# Fitting an antibody to an Annandia Rnf subunit

The target is subunit B of an RnfABCDGE type electron transport complex from Annandia, or possibly one domain of it. The binder is an antibody Fv.

Target sequence: MNNKKKKKLRIYAWIDEKNCIGCNKCLKKCPNNAIVGSRGFLHTIINKNCIGCTLCISQCPTKCIDMYTKI

Starting binder: VH: EVKLVESGGGLVQPGGSLTLSCATSGFPFEYFRMYWVRQTPEKRLEWVAYIRYGGDDKYYSDAVKGRFTISRDNAKNTLFLQMSRLKSEDTAVYYCARNNGRILDYWGQGTSVTVSS VL: DVVMTQTPLSLPVSLGDQASISCRSSQSEPDKYGNYYFHWYLQKPGQSPKLLIYKVSNRLSGVPDRFSGSGSGTDFTLKISRVEAEDLGVYFCSQDLGGNSVTFGGGTKLEIK

Folding the sequences together gives this model.
């Protein structure tokens, strides 16, 4: 996580669950325990725990993680 | 405020090429999935292409696959659509749109492409 | 191959009337929480489409409460309780299917009789 203060719109990770294969890599990478799931099952994001660091995106082998902001 | 401004449309002959641009501001562009959507003269809306965070994962509708290339320059907050081997059925107004959690919440004003002999 | 069938194609009304627009999807795709990524857009003359209602029934900020969305499964409805002149234009339904891209209905033109 960058220690510098965010100045802009808060962003969150989201998982396109239709494409998730349950590899657990994003869960293991998340520094704030925002990802829940188990191996072989789809994973999901707990928004209140997501700090928007984007570290999980590079871990996903099916590239099913993107960012969003609340409407 | 979120702004999306398309440019680069025009009149081209069949078989020709054209590159569209979408200048963005007001959000951290580099983290959002971005779309091109077109509106035909019959007013139907059709997705054309989208591109994921980072720019390496690109997806195309069957109608344009192999002829169009979507790309992004995250340093300049700009989305591109490189169109080649244009056909009359590619005639449309082309919009860029932000995908926000499976919602296309902001659209530009569009740029017109006409493919005519 | 998801088909979105929108009815009617043209909806003539008098100002103050109730209007109802139907959209039927050939495929039902809720997420695991039961959410449908089914949205309504309004395209006023000379403008691009603008988001009106997202995820079936949620009005975007600034959208009047005379607009309401409902539905589930494959059948979705947009209602306008009292049509005003600013409501005229073409309404599109849309669905995001996750692994497939976005699909749009054919549009409904709301116009004065």

The site centres on strands bearing Trp14 and Ile65 to Tyr68. Around them lie hydrophobic residues such as Ile11, Ile57 and Ile71, and the charged Asp16, Glu17, Lys18 and Lys63.

Binder residues carry H: for the heavy chain or L: for the light chain, and target residues have no prefix. Numbering is sequential along each chain rather than following an antibody scheme. Nothing here is measured: every structure and outcome is a computed prediction. Each mutant is built on the running best and compared with it, beginning with the starting binder.

## Around Asp66 and Glu17

If we change H:arginine 33 to isoleucine, L:tyrosine 33 to histidine and L:tyrosine 54 to tryptophan, do we lose affinity?

Prediction: No, affinity is about the same, and the starting binder stays. H:Ile33 still touches Asp66 but gives up arginine's salt bridge to it and contact with Trp14. L:His33 hydrogen bonds to Glu17 instead of Thr44, and L:Trp54 keeps the contact with Ile71. Losses and gains may cancel.

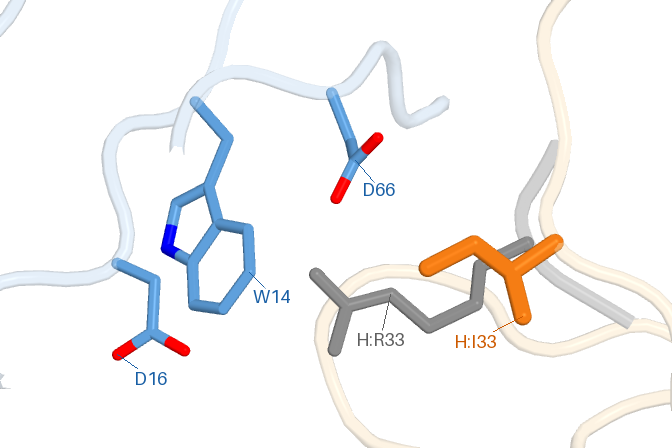
H:arginine 33 to isoleucine near Trp14, Asp16 and Asp66, with the old side chain gray, the new one orange and target residues blue. Throughout, dashed lines are the polar contacts of just the one model drawn; a bond that most other predictions lack is treated as absent in the text.

Would you expect H:tyrosine 53 to glutamine, with L:tyrosine 33 to threonine, to help the binder engage the target?

Prediction: No, engagement seems unaffected, and neither change is kept. H:Gln53 stays against Ile57 and adds a hydrogen bond to Asp66, while H:Arg52 loses its salt bridge there, perhaps an even trade. The short L:Thr33 loses the bond to Thr44 and only grazes Glu17.

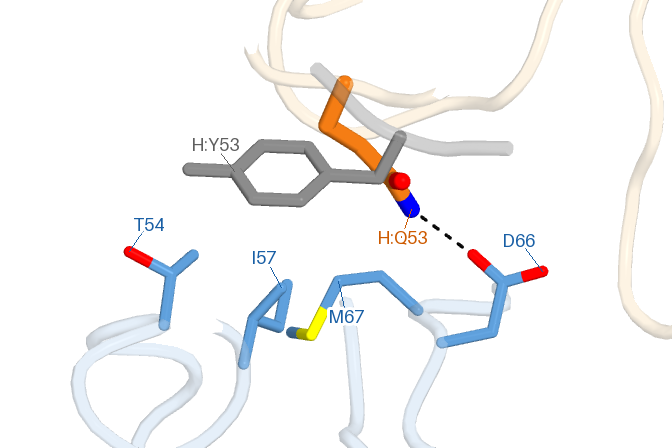
H:tyrosine 53 to glutamine near Thr54, Ile57, Asp66 and Met67.

Judge the mutant with H:proline 28 to isoleucine, H:arginine 52 to asparagine and H:tyrosine 53 to threonine: does binding drop?

Prediction: Yes, it drops. Originally H:Pro28 touches Leu9, H:Tyr53 touches Ile57, and H:Arg52 pairs with Asp16 and Asp66 and bonds to the Lys63 backbone. Asparagine lacks that charge and reach, but the mutant has no reliable modelled position, so the cause is uncertain.

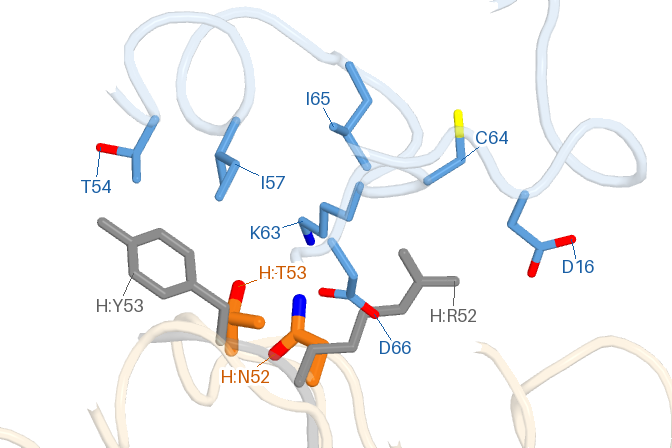
H:arginine 52 to asparagine and H:tyrosine 53 to threonine near Asp16, Ile57, Lys63 and Asp66.

## The Trp14 and Tyr68 face and its neighbours

Were the binder to carry H:glycine 101 to arginine and L:lysine 32 to leucine, how would it fare?

Prediction: Likely better, and this becomes the running best. Glycine, in the third heavy-chain loop, scarcely reaches Trp14 and Tyr68. H:Arg101 lies against both and hydrogen bonds to Tyr68, and its long, flat-tipped, positive side chain is well suited to aromatic rings. L:Leu32 rests against Glu17, giving up lysine's salt bridge there and its contact with Leu42. The two contributions cannot be separated.

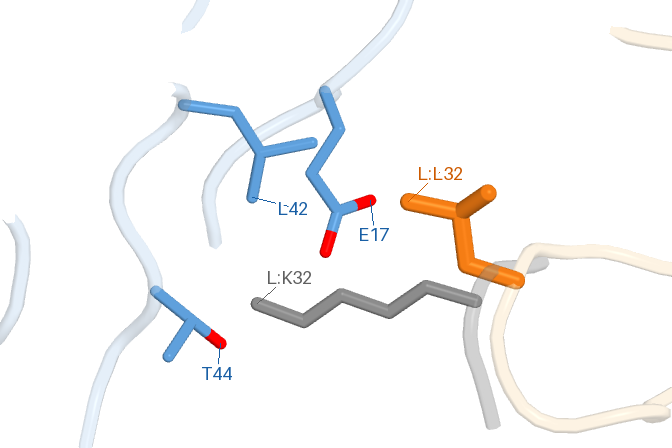
L:lysine 32 to leucine near Glu17, Leu42 and Thr44.

Would H:asparagine 100 to leucine, with L:leucine 32 to phenylalanine, hurt the binder's grip?

Prediction: Yes, it would weaken binding greatly. H:Asn100 sits against Tyr68 and Thr69 and hydrogen bonds to the Thr69 backbone, which a leucine side chain cannot do. Phenylalanine also adds bulk beside Glu17. Either could matter, as no dependable complex emerges.

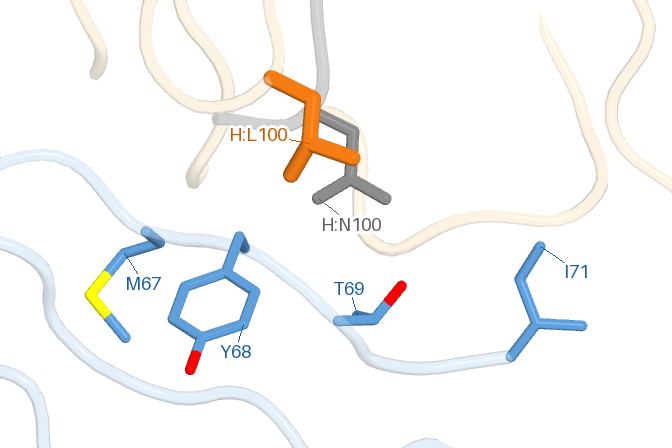
H:asparagine 100 to leucine near Met67, Tyr68, Thr69 and Ile71.

Can you tell whether H:tyrosine 31 to isoleucine, H:arginine 102 to proline and L:tyrosine 33 to glutamate improve or worsen binding?

Prediction: They worsen it. H:Ile31 keeps Ile11 but loses Thr54 and Met67, and H:Pro102 lets go of Trp14. In the running best L:Tyr33 hydrogen bonds to Glu17, whereas glutamate sets one negative charge beside another. H:Phe32 and H:Arg101 also lose packing. New polar contacts with Asp66 and the Met67 backbone apparently fail to compensate.

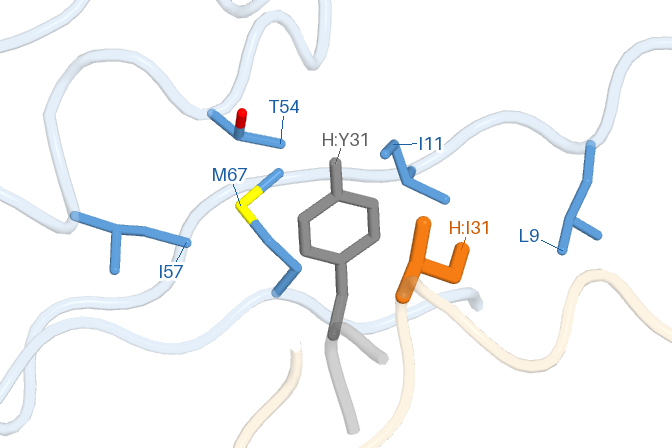
H:tyrosine 31 to isoleucine near Ile11, Thr54 and Met67.

If we change H:aspartate 57 to glutamine and H:arginine 101 to valine, do we lose affinity?

Prediction: Yes, affinity falls. H:Gln57 touches Lys63 but cannot keep aspartate's salt bridge. H:Val101 touches Trp14 and Tyr68 but loses the hydrogen bond to Tyr68. Both remain in contact, which suggests that the missing polar interactions matter.

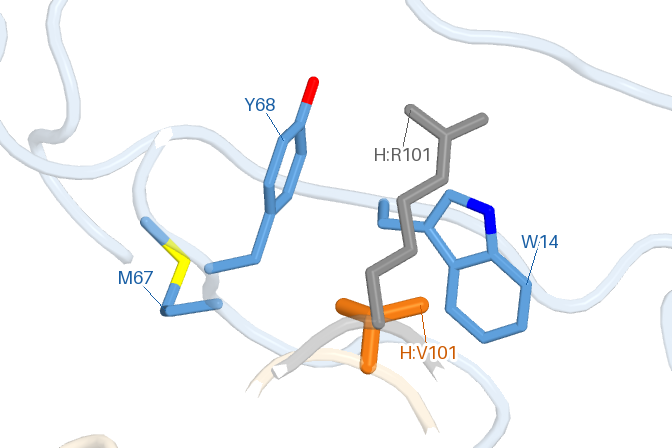
H:arginine 101 to valine near Trp14, Met67 and Tyr68.

Would you expect H:proline 28 to alanine, H:tyrosine 31 to phenylalanine and H:arginine 52 to valine to help engagement?

Prediction: No, they should hinder it. H:Phe31 keeps tyrosine's contacts and adds Ile57. However, H:Ala28 loses proline's contact, now with Ile11, and H:Val52 gives up the Asp66 salt bridge and backbone bonds to Lys63 and Ile65. The shorter side chains at these two positions are the likelier cause.

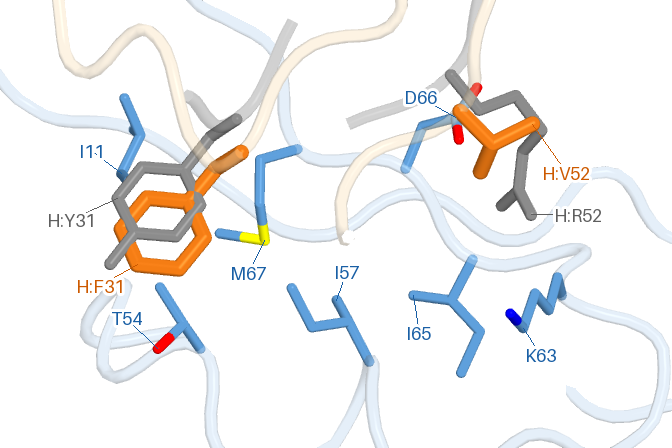
H:tyrosine 31 to phenylalanine and H:arginine 52 to valine near Ile11, Ile57, Lys63, Ile65 and Asp66.

Judge the mutant with H:arginine 98 to alanine and H:arginine 101 to threonine: does binding drop?

Prediction: Yes, sharply, with no trustworthy placement on the target. Threonine is too short to mimic H:Arg101 across Trp14 and Tyr68. H:Arg98 only brushes Leu9 and Thr69, so its contacts explain little, though it might support the loop's shape.

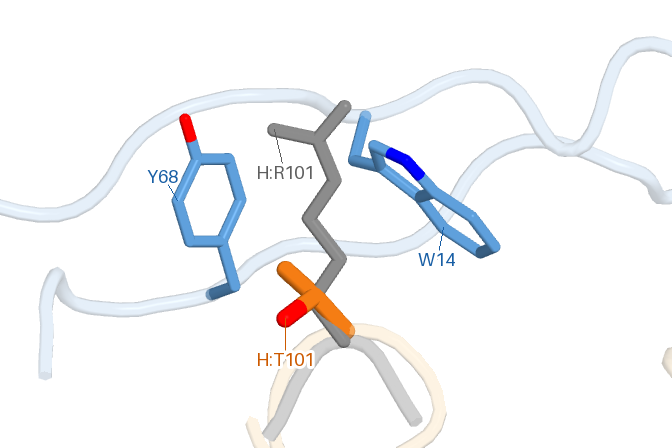
H:arginine 101 to threonine near Trp14 and Tyr68.

How would a binder carrying H:arginine 101 to proline and L:leucine 32 to tyrosine fare against the running best?

Prediction: Likely worse. H:Pro101 touches Asp66 and Met67 as well as both rings, but loses the bond to Tyr68. L:Tyr32 lies against Leu42 instead of Glu17, and H:Arg33 loses its packing on Asp66. As with valine, nonpolar contact at H:101 seems a poor substitute for arginine.

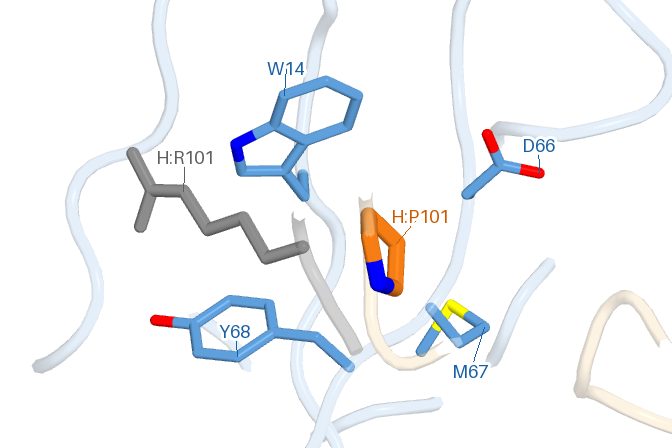
H:arginine 101 to proline near Trp14, Asp66, Met67 and Tyr68.

## Along the stretch from Lys63 to Thr69

Would H:arginine 33 to leucine, with H:asparagine 100 to glycine, hurt the binder's grip?

Prediction: Yes, it would weaken binding. H:Leu33 loses the Asp66 salt bridge, and H:Gly100 loses the Thr69 backbone bond and nearly all its packing. Nearby contacts rearrange, with both gains and losses. Since an earlier mutant tolerates isoleucine at H:33, losing the asparagine may be the larger cost.

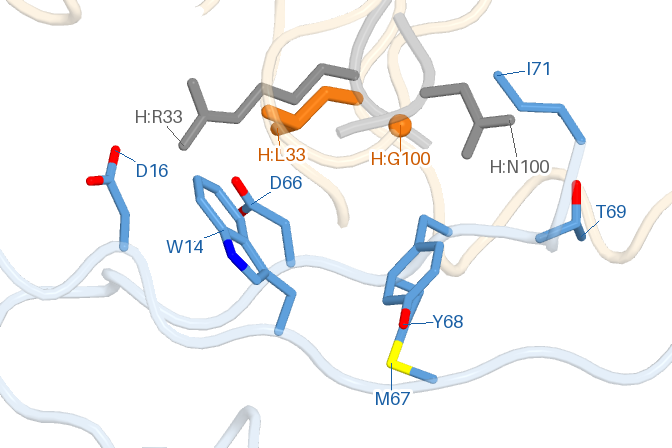
H:asparagine 100 to glycine and H:arginine 33 to leucine near Asp66, Met67, Tyr68 and Thr69.

Do H:proline 28 to tryptophan and H:arginine 52 to histidine improve or worsen binding?

Prediction: Neither; the pair looks neutral and is not kept. H:His52 still touches Lys63 but loses arginine's salt bridge and backbone bonds. H:Trp28 reaches Lys8 as well as Ile11, H:Tyr31 gains Ile57, and H:Tyr53 and H:Arg98 form new hydrogen bonds. These gains may offset the loss of arginine.

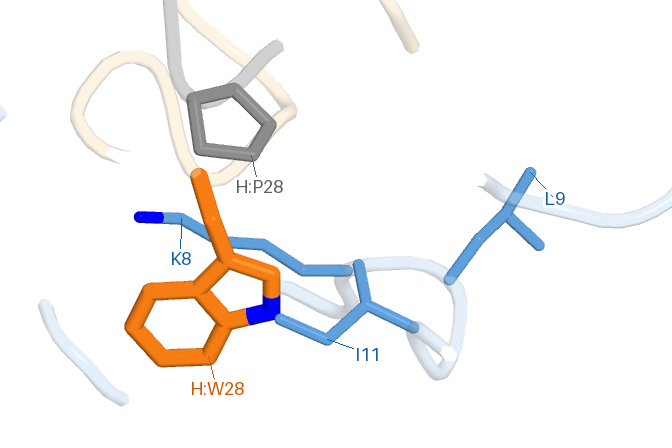
H:proline 28 to tryptophan near Lys8, Leu9 and Ile11.

If we change H:arginine 33 to tyrosine, H:arginine 52 to leucine and H:aspartate 57 to glutamate, do we lose affinity?

Prediction: Yes, affinity falls steeply. Both arginines that pair with Asp66 disappear, and the acid facing Lys63 grows longer. Leaving Asp66 without either partner is a plausible cause, but the modelled complex is too uncertain to show it.

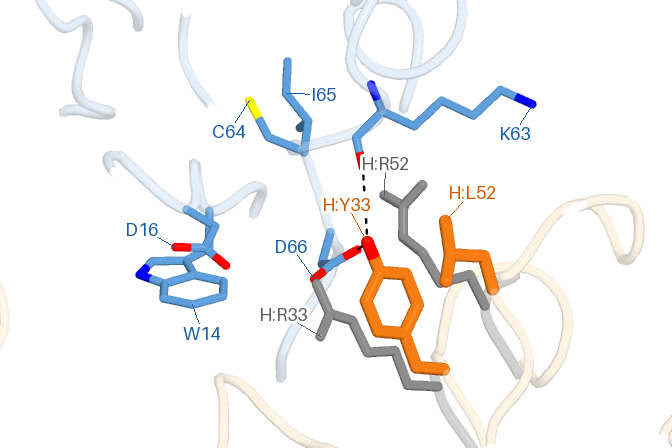
H:arginine 33 to tyrosine and H:arginine 52 to leucine near Asp16, Lys63, Ile65 and Asp66.

Would you expect H:arginine 98 to threonine and H:asparagine 100 to aspartate to help engagement?

Prediction: No, they should hinder it. H:Thr98 makes no lasting contact. H:Asp100 has asparagine's shape but lacks its hydrogen-donating amide, and it loses Thr69 and only skims Tyr68. H:Ile103 and L:Tyr54 both leave Ile71, suggesting that this edge of the interface loosens.

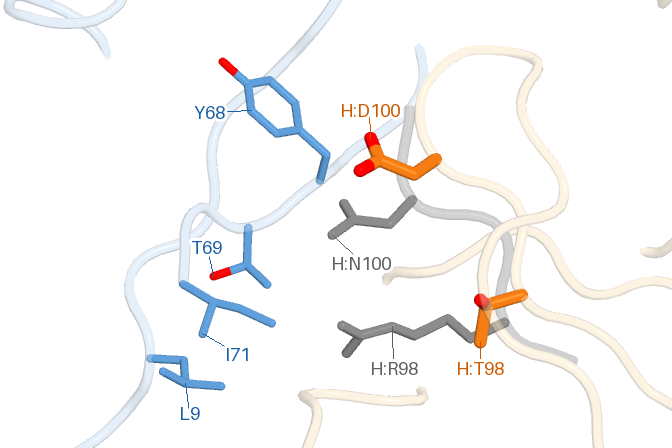
H:asparagine 100 to aspartate and H:arginine 98 to threonine near Leu9, Tyr68, Thr69 and Ile71.

## The Ile11 and Ile57 patches and nearby polar residues

Judge the mutant with H:phenylalanine 32 to tryptophan, H:arginine 33 to lysine and L:glycine 99 to lysine: does binding drop?

Prediction: No, it climbs, and all three changes enter the running best. The larger ring of H:Trp32 keeps Ile11, Tyr68 and Thr69 and adds Met67, although H:Tyr31 loses Ile11. H:Lys33 preserves the Asp66 salt bridge, and L:Lys99 reaches Asn19 where glycine has no steady contact. Wider coverage with the charge pair intact may explain the gain.

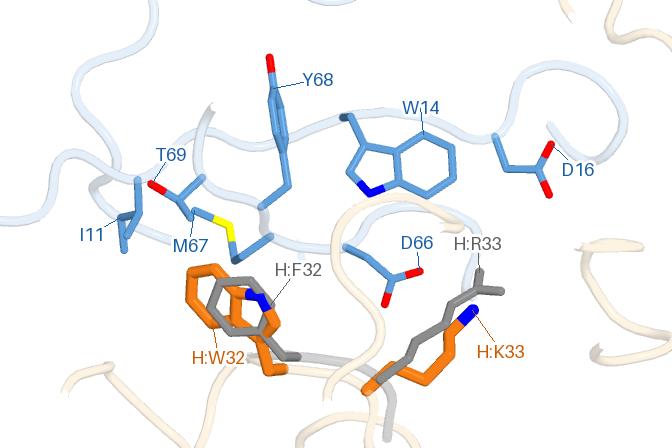
H:phenylalanine 32 to tryptophan and H:arginine 33 to lysine near Ile11, Asp66, Met67, Tyr68 and Thr69.

Were the binder to carry H:tyrosine 53 to leucine and H:arginine 102 to lysine, how would it fare?

Prediction: Likely better, making this the running best. H:Leu53 gives up tyrosine's bond to the Ile57 backbone but remains a hydrophobic partner for that residue. H:Lys102 stays on Trp14 and adds a salt bridge to Asp16. H:Tyr31 regains Ile11, while H:Trp32 loses Met67 and L:Lys99 leaves Asn19. Either change could be responsible.

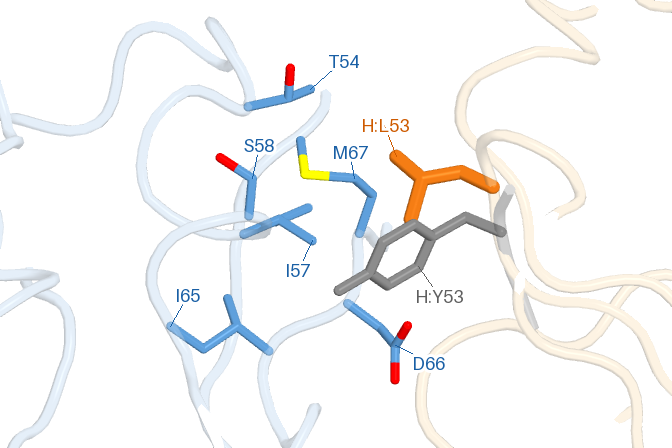
H:tyrosine 53 to leucine near Thr54, Ile57, Asp66 and Met67.

Would H:leucine 53 to arginine, with L:lysine 99 to glycine, hurt the binder's grip?

Prediction: Yes, it would weaken binding. H:Arg53 keeps Ile57 and adds a salt bridge to Asp66 and a bond to the Ile65 backbone. Yet glycine removes the bond L:Lys99 now makes to the Thr62 backbone, H:Lys102 loses Asp16, and H:Asn100 loses packing on Thr69. With H:Lys33 and H:Arg52 already serving Asp66, another positive charge may add little.

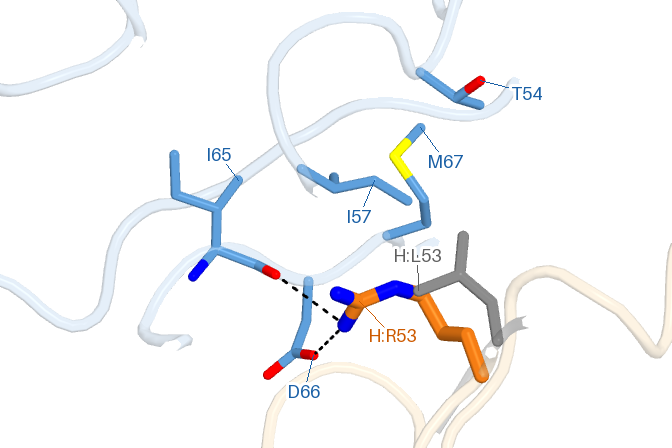
H:leucine 53 to arginine near Ile57, Ile65 and Asp66.

## What this target wants

The best design overall is the mutant that introduces H:Leu53 and H:Lys102, and it also carries H:Trp32, H:Lys33, H:Arg101, L:Leu32 and L:Lys99. It is predicted to bind far better than the starting binder, with moderate confidence in the modelled interface.

Final binder: VH: EVKLVESGGGLVQPGGSLTLSCATSGFPFEYWKMYWVRQTPEKRLEWVAYIRLGGDDKYYSDAVKGRFTISRDNAKNTLFLQMSRLKSEDTAVYYCARNNRKILDYWGQGTSVTVSS VL: DVVMTQTPLSLPVSLGDQASISCRSSQSEPDLYGNYYFHWYLQKPGQSPKLLIYKVSNRLSGVPDRFSGSGSGTDFTLKISRVEAEDLGVYFCSQDLGKNSVTFGGGTKLEIK

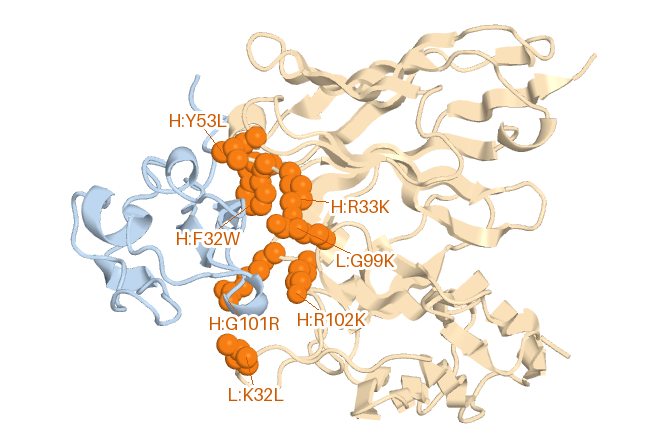
The whole final complex, with the target pale blue, the binder pale orange and side chains that differ from the start as orange spheres.

Because changes always come in groups, preferences at single positions are inferences. In the third heavy-chain loop, the predictions favor asparagine at H:100 for the Thr69 backbone, arginine at H:101 across Trp14 and Tyr68, and lysine at H:102 reaching Asp16. They also favor complementary charges, with H:Lys33 and H:Arg52 facing Asp66 and H:Asp57 facing Lys63.

For the hydrophobic patches, they favor aromatic rings at H:31 and H:32 around Ile11 and leucine at H:53 against Ile57, with H:Ile103 and L:Tyr54 covering Ile71. At the light-chain edge, the best design has L:Leu32 and L:Tyr33 on Glu17, L:Glu29 paired with Lys18, and L:Lys99 bonded to the Thr62 backbone.

The predictions argue against replacing H:Asn100, shortening H:Arg101 or H:Arg98, placing an acid beside Glu17, or removing both positive partners of Asp66. A new salt bridge is no guarantee of a predicted gain when other contacts are lost with it.